The target is a blue (type 1) copper domain-containing protein from Bacteroidota, possibly a single domain of it: MVVEETPAVEEVVMDETPVTEIIKLEEVEGAFTTTELNLKPGTYSFEVTNNGIDHEVAFVLAPNKEDIQESDFIADAMLTKTIKDGETASSKVPVTLEKGEYVYFCPLNNTPKYKLIVE

The starting binder is a nanobody of 120 residues: QVQLVESGGGMVQPGGSLRLSCAASGFVFFLKDMSWVRRAPGKGPEWVSYISPSESTTIYADSVKGRFTISRDNAKNTLYLQMNSLKPEDTALYYCARHKEHLGPELDYWGQGTQVTVSS

Co-folded model of the target and the binder:
């Protein structure tokens, strides 16, 4: 009777539960306080705080390209609501980011577009 | 493509009420400042009311303060105008309009409008 060989591949544990990493960001007037993000491919949630802006703000993540349209916005990364001074909100749906370059910005706060690099 | 579709207009007696609705599609509605604008017969457009993305700021023209209430339902992509104590001078074609920029004055998209007629 042939003895079954145990391949080393069976020692690779499949990850049945994705780990969602929380990225905490803060907006001040006209800017995010974090000006660049460097991430690995993975699953993330964004948590954004309005620190001292007396109007509502938001959060947009999109691919890094010249003519970003609203159809390019990554829906899973959008906050569940706009946020007023002193409030914090999160993207409720985990967003899986693959290798590449993205930008984040707030159209309600006239921020620059900041790089988010996944490598 | 951006679409704004107004409804709920009609004919009503002075002192009556109407509720206008505007269905929005083709853009991220909850990020947009919105307004109602009206055009009376023979006149140019008149701004009526404004609402911020979260409803935290609402502004009204003096001619409608205390009678009209703007609101929105971001889950349904819908803008509303509750019009109470209607007067003949409120007779107009009412448009749902989108602001180009947050807190900016410029409107970049309008619907076809819904007619409101106030007469005895």
């Amino acid at each position: 009777m042939v003895v079954e060989e145990t391949p080393a591949v069976e020692e690779v544990v499949m990850d049945e539960t994705p780990v969602t990493e929380i990225i905490k960001l803060e907006e001040v007037e006209g800017a995010f306080t974090t000006t660049e993000l460097n991430l690995k491919p993975g699953t993330y949630s964004f948590e954004v705080t309005n620190n001292g802006i007396d109007h509502e703000v938001a959060f947009v993540l999109a691919p890094n390209k010249e003519d970003i349209q609203e159809s390019d916005f990554i829906a899973d990364a959008m906050l569940t609501k706009t946020i007023k001074d002193g409030e914090t909100a999160s993207s409720k749906v985990p967003v899986t980011l693959e290798k590449g370059e993205y930008v984040y910005f707030c159209p309600l706060n006239n921020t620059p577009k900041y790089k988010l690099i996944v490598e | 493509q951006v679409q704004l579709v107004e409804s709920g207009g009609g004919m009503v007696q002075p002192g009556g009420s109407l509720r206008l609705s505007c269905a929005a599609s083709g853009f991220v509605f909850f990020l947009k400042d919105m307004s109602w604008v009206r055009r009376a017969p023979g006149k140019g457009p008149e701004w009526v009311s404004y609402i911020s993305p979260s409803e935290s700021t609402t502004i009204y023209a003096d001619s409608v303060k205390g009678r009209f209430t703007i609101s929105r339902d971001n889950a349904k992509n819908t803008l509303y105008l509750q019009m109470n104590s209607l007067k003949p001078e409120d007779t107009a074609l009412y448009y749902c309009a989108r602001h180009k920029e947050h807190l900016g004055p410029e409107l970049d998209y309008w619907g076809q409008g819904t007619q409101v007629t106030v007469s005895s």

The site consists mostly of target loops. From the binder's CDR1 loop, V28 lies against target E70 and M78, F30 against M78 and T82, and K32 forms a salt bridge with E70. In CDR2, S52, S54 and S56 hydrogen-bond to target E56, while P53 rests against it. In CDR3, H102 meets target L108, and L103 meets target H55. Residues are numbered sequentially along each chain, not by an antibody scheme.

All structures and changes in binding described here are computed, with no laboratory measurement behind them. Each round edits the parent sequence, meaning the best binder so far.

## Round 1: position 54

Changing S to Q at position 54 weakens predicted binding. Serine hydrogen-bonds to target E56 through both its backbone and its hydroxyl, whereas the glutamine variant cannot be placed reliably on the target. Glutamine can also donate hydrogen bonds, but it may be too long for this spot. S54 stays.

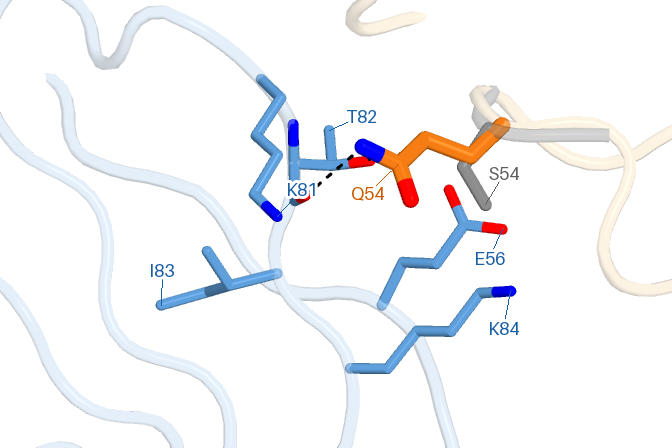
S to Q at position 54, with the old side chain in gray, the new one in orange, and target E56, K81, T82, I83 and K84 in blue. These views use one predicted model apiece and draw its polar contacts as dashes; the description keeps to bonds found in a majority of the models.

## Round 2: position 102

The edit H to M at position 102 is predicted to destabilize the complex greatly. Histidine lies against target L108, and with methionine no dependable binding arrangement emerges. Since methionine would ordinarily suit a leucine neighbor, the ring's shape or polar nitrogens probably matter here. The parent sequence keeps H102.

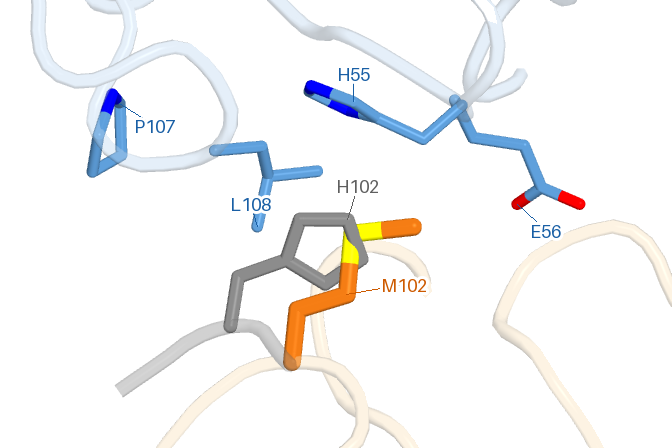
H to M at position 102, beside target H55, E56, P107 and L108.

## Round 3: position 54

With S to N at position 54, predicted binding is stronger. Asparagine preserves the backbone and side-chain hydrogen bonds to target E56 and adds packing against it. Binder H102 now touches E56 too. One methylene shorter than glutamine, asparagine seems to hold its amide at a more suitable distance. N54 enters the parent sequence.

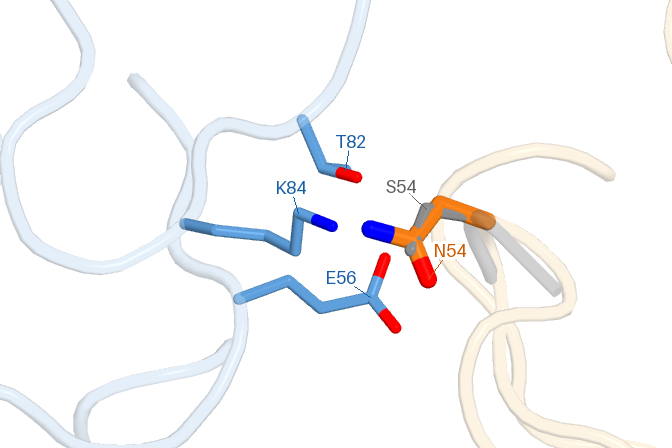
S to N at position 54, with target E56, T82 and K84.

## Round 4: position 103

Changing L to R at position 103 leaves predicted binding about the same. Arginine lies against target H55, as leucine does, and also hydrogen-bonds to it. The new bond may only repay the cost of drawing a charged group partly out of water. L103 is retained.

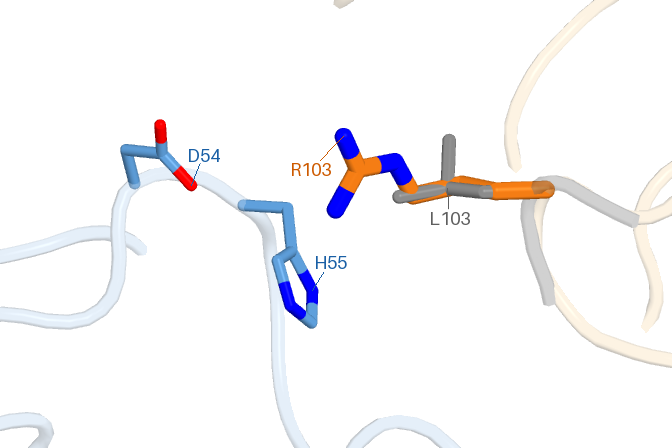
L to R at position 103, near target D54 and H55.

## Round 5: position 103

Predicted binding is much weaker after the edit L to Q at position 103. Leucine's contact with target H55 gives way to an uncertain placement of the binder. Leucine's branched hydrocarbon and arginine's long side chain may both cover the histidine ring better than glutamine can. The edit is dropped.

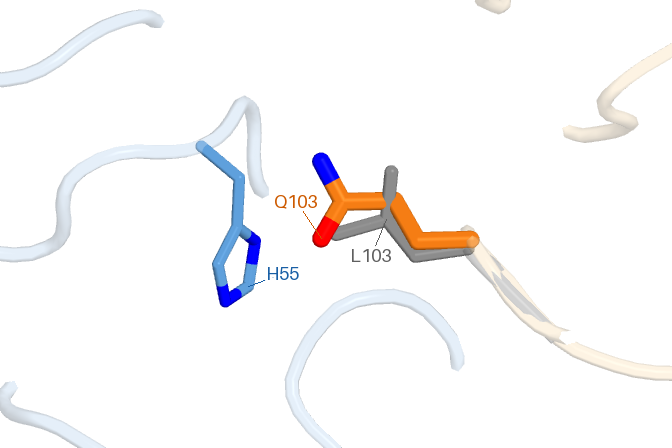
L to Q at position 103, next to target H55.

## Round 6: position 54

The edit N to H at position 54 makes predicted binding far weaker. Asparagine both hydrogen-bonds to and presses against target E56, while histidine yields no trustworthy model of the complex. Taken with glutamine, this suggests little room for anything larger than asparagine, which stays.

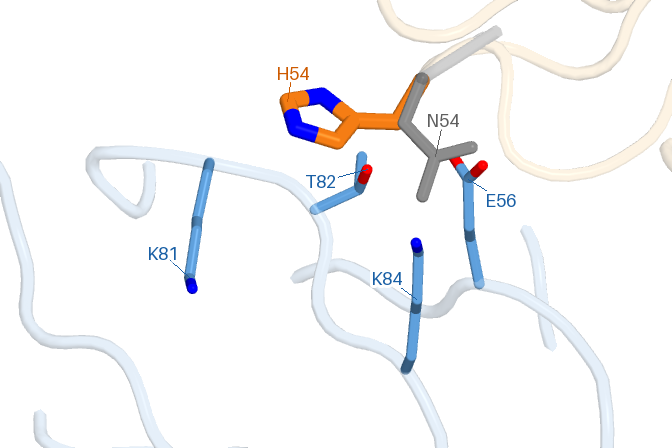
N to H at position 54, with target E56, K81, T82 and K84.

## Round 7: position 31

Changing L to F at position 31 is predicted to destabilize the complex. Leucine only grazes a largely nonpolar patch of the target, whereas phenylalanine packs against A58, V60, F73, M78 and P107. Meanwhile, binder F30 loses target M78 and meets K81. The larger ring may fill the patch at the price of displacing its neighbor, so more contact need not mean a better fit. L31 remains.

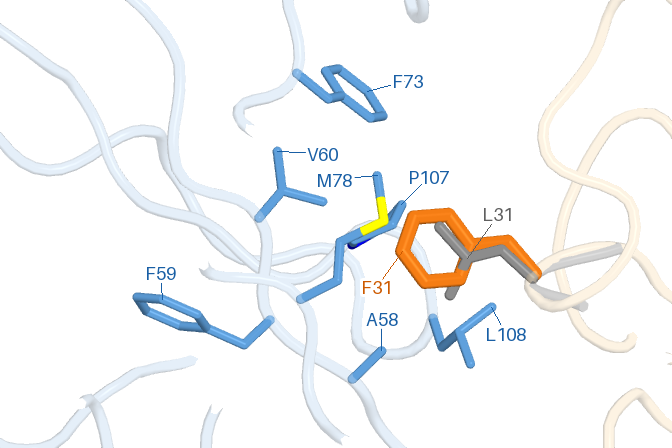
L to F at position 31, among target A58, F59, V60, F73, M78, P107 and L108.

## Round 8: position 32

The edit K to H at position 32 is predicted to stabilize the complex. Lysine's salt bridge with target E70 is replaced by a hydrogen bond and packing against the same residue. Binder L31 also settles against target F73, and binder P53 against target L108. A compact ring may seat the loop better than a flexible lysine does. H32 is carried forward alongside N54.

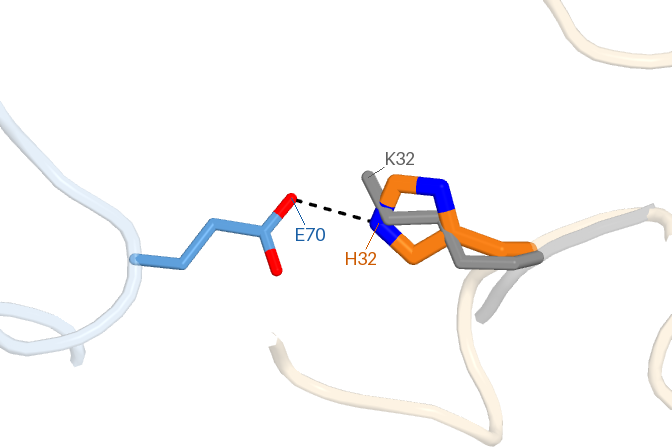
K to H at position 32, beside target E70.

## Round 9: position 53

With P to N at position 53, predicted binding weakens sharply. Proline rests against target E56 and L108, but the variant has no well-defined position on the target. Proline restricts the backbone, so its loss may loosen the CDR2 turn that surrounds E56. The parent sequence is unchanged.

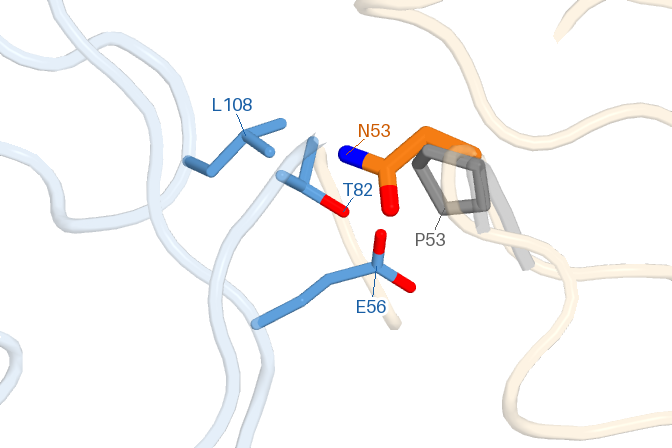
P to N at position 53, with the variant laid onto the earlier design's pose near target E56, T82 and L108.

## Round 10: position 30

Changing F to E at position 30 makes predicted binding much stronger. Glutamate keeps phenylalanine's contact with target M78 and adds a salt bridge to target K92. Its methylene groups apparently supply enough packing while its carboxylate reaches a complementary charge.

The rest of the interface adjusts too. Binder L31 gains contact with target M78, N54 hydrogen-bonds to the backbone of target T82, and S56 regains a hydrogen bond to target E56. In exchange, binder P53 leaves target L108, N54 gives up its side-chain bond to E56, and H102 no longer packs against E56. These shifts may contribute alongside the salt bridge. E30 joins H32 and N54 in the parent sequence.

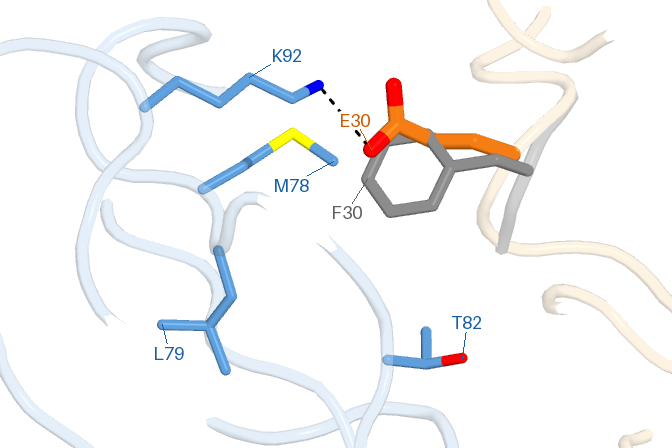
F to E at position 30, with target M78, L79, T82 and K92.

## Round 11: position 53

Repeated in the new parent sequence, P to N at position 53 is again predicted to destabilize the complex severely. Asparagine lies against target L108, whereas proline lies against E56. Binder S52 loses its hydrogen bond to E56, and N54 loses both its backbone bond to E56 and its bond to the backbone of target T82. This supports the idea that proline positions its neighbors. P53 stays.

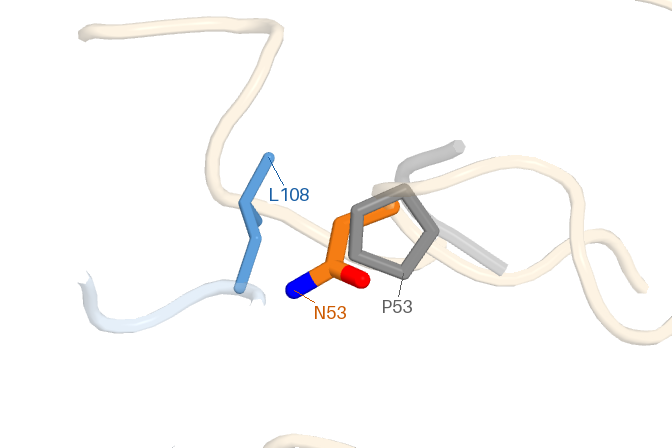
P to N at position 53, with the old binder laid onto the new pose beside target L108.

## Round 12: position 28

Predicted binding is far weaker with V to R at position 28. Valine fits against target E70 and M78, and its backbone hydrogen-bonds to E70. The arginine variant finds no convincing placement. Although arginine could in principle pair with E70, its bulk may prevent that close approach. V28 is kept.

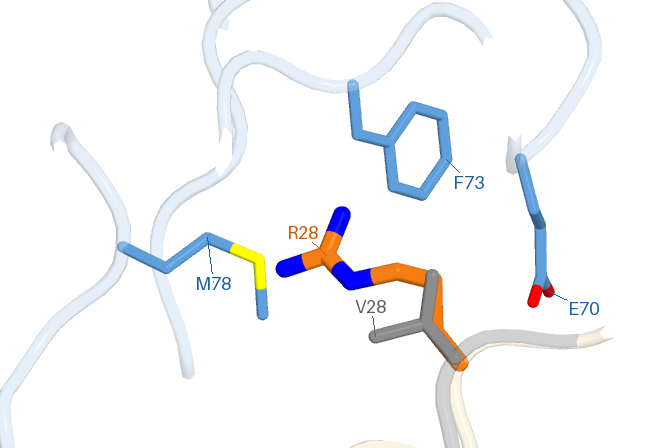
V to R at position 28, with the variant laid onto the earlier design's pose near target E70, F73 and M78.

## Round 13: position 54

Reverting N to S at position 54 weakens predicted binding. Asparagine now spans target E56 and T82, hydrogen-bonding to the threonine's backbone and side chain. Serine bonds only to E56. Binder S56 also loses contact with target K84, although binder H102 regains packing against E56. Serine appears too short to bridge the site, and N54 remains.

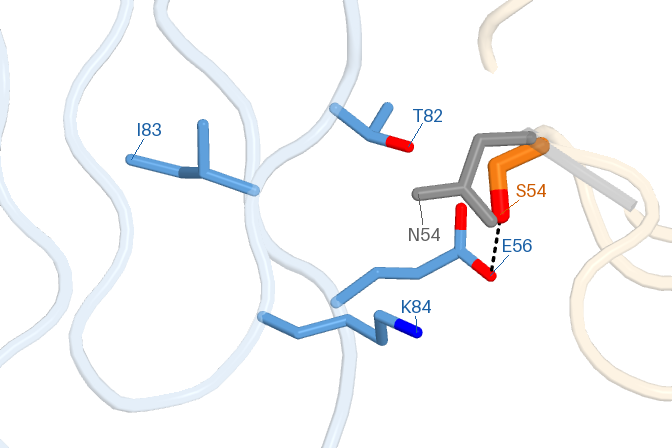
N to S at position 54, with target E56, T82, I83 and K84.

## Round 14: position 53

The edit P to R at position 53 is predicted to destabilize the complex greatly. Proline's contact with target E56 has no reliably modelled replacement. A positive charge near this glutamate seems unable to make up for the lost ring, so the edit is set aside.

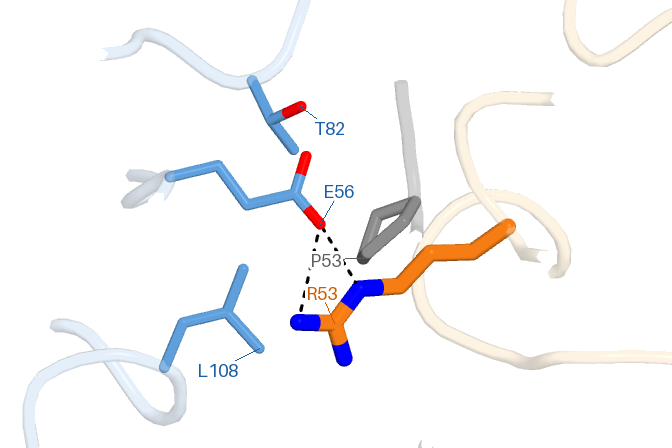
P to R at position 53, near target E56, T82 and L108.

## Round 15: position 52

Changing S to K at position 52 gives much weaker predicted binding. Serine hydrogen-bonds to target E56, which lysine scarcely brushes. Binder N54 loses its bond to the backbone of target T82, and binder S56 loses its contacts with target E56 and K84, though H102 gains packing against E56. The long side chain probably disrupts a close-fitting polar cluster. S52 is retained.

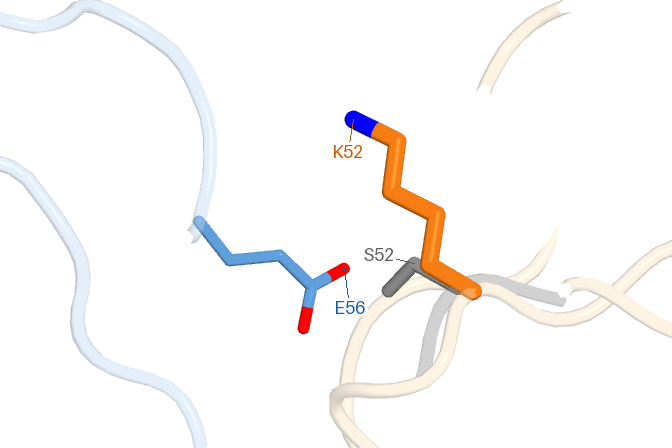
S to K at position 52, beside target E56.

## Round 16: position 32

With H to N at position 32, predicted binding is weaker. Histidine hydrogen-bonds to target E70 and lies against it, while asparagine makes no consistent contact with the target. It is probably too short to reach, and a new contact between binder V28 and target F73 does not compensate. H32 stays.

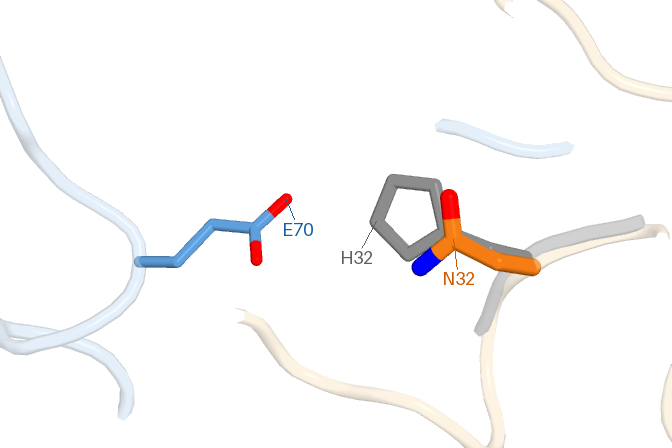
H to N at position 32, next to target E70.

## Round 17: position 31

The edit L to T at position 31 greatly weakens predicted binding. Leucine now sits against target F73 and M78, and the threonine variant cannot be positioned with confidence. Smaller and more polar, threonine is likely a poor match for these hydrophobic side chains. The parent sequence keeps L31.

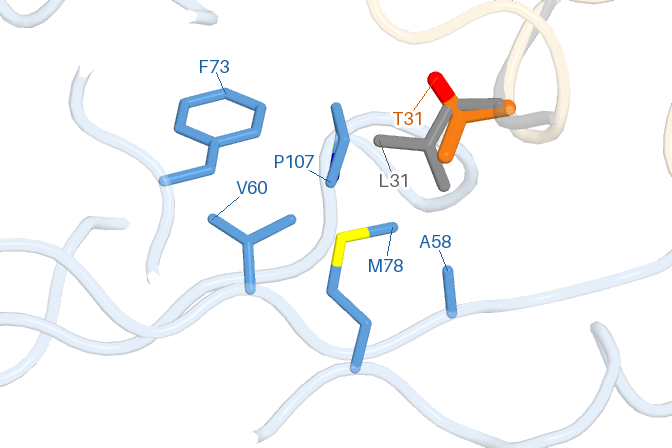
L to T at position 31, with the variant laid onto the earlier design's pose among target A58, V60, F73, M78 and P107.

## Round 18: position 53

Changing P to K at position 53 is predicted to destabilize the complex severely. Proline rests on target E56, whereas lysine leaves the binding geometry unresolved. As with asparagine and arginine, the likely cost is the loss of proline's compact shape and backbone restraint. The edit is not kept.

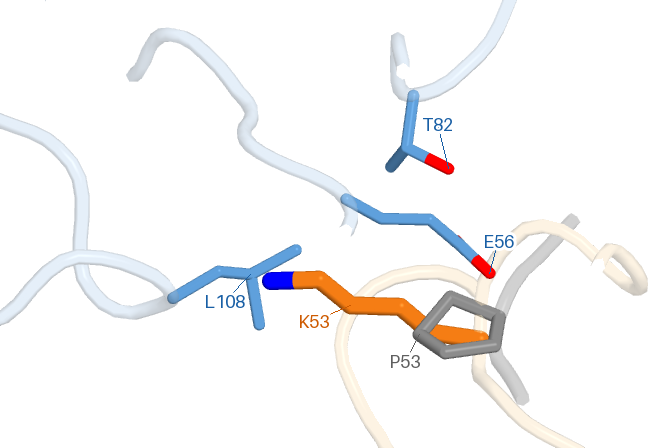
P to K at position 53, with the variant laid onto the earlier design's pose near target E56, T82 and L108.

## The resulting design

The best design carries F to E at position 30, K to H at position 32 and S to N at position 54. Its predicted binding is much stronger than that of the starting binder, and its interface is modelled with confidence.

Its sequence is: QVQLVESGGGMVQPGGSLRLSCAASGFVFELHDMSWVRRAPGKGPEWVSYISPNESTTIYADSVKGRFTISRDNAKNTLYLQMNSLKPEDTALYYCARHKEHLGPELDYWGQGTQVTVSS

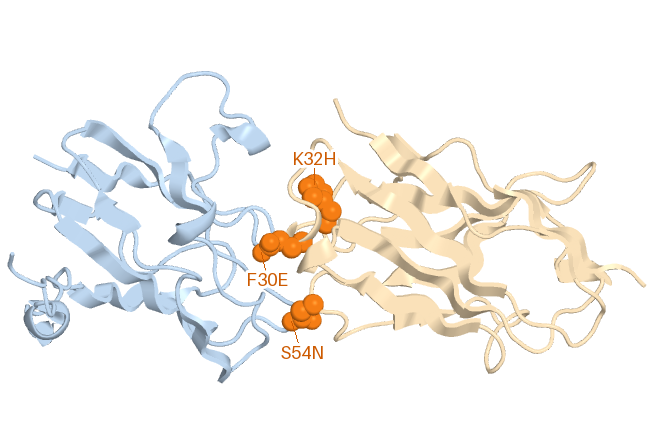
The whole final complex, with the target in pale blue, the binder in pale orange, and the side chains that differ from the start as orange spheres.

## What the target wants

In CDR1, the predictions favor moderately sized aliphatic side chains next to polar ones that reach a partner. Binder V28 and L31 cover target M78, and L31 also meets F73. Glutamate at position 30 pairs with target K92, and histidine at position 32 suits target E70 better than lysine or asparagine does.

In CDR2, they favor a compact turn around target E56, with hydroxyls at binder positions 52 and 56, proline at 53, and asparagine at 54 bridging to target T82. In CDR3, they favor H102, which in the final model lies against target H55 and L108 and hydrogen-bonds to H55 and the backbone of E56. Binder position 103 accepts leucine or arginine against H55.

The predictions disfavor phenylalanine or threonine at binder position 31, replacement of P53, side chains larger than asparagine at 54, methionine at 102 and glutamine at 103. They also disfavor long, positively charged side chains at 28, 52 and 53, despite the target glutamates nearby. At those positions, fit and loop shape appear to count for more than opposite charge.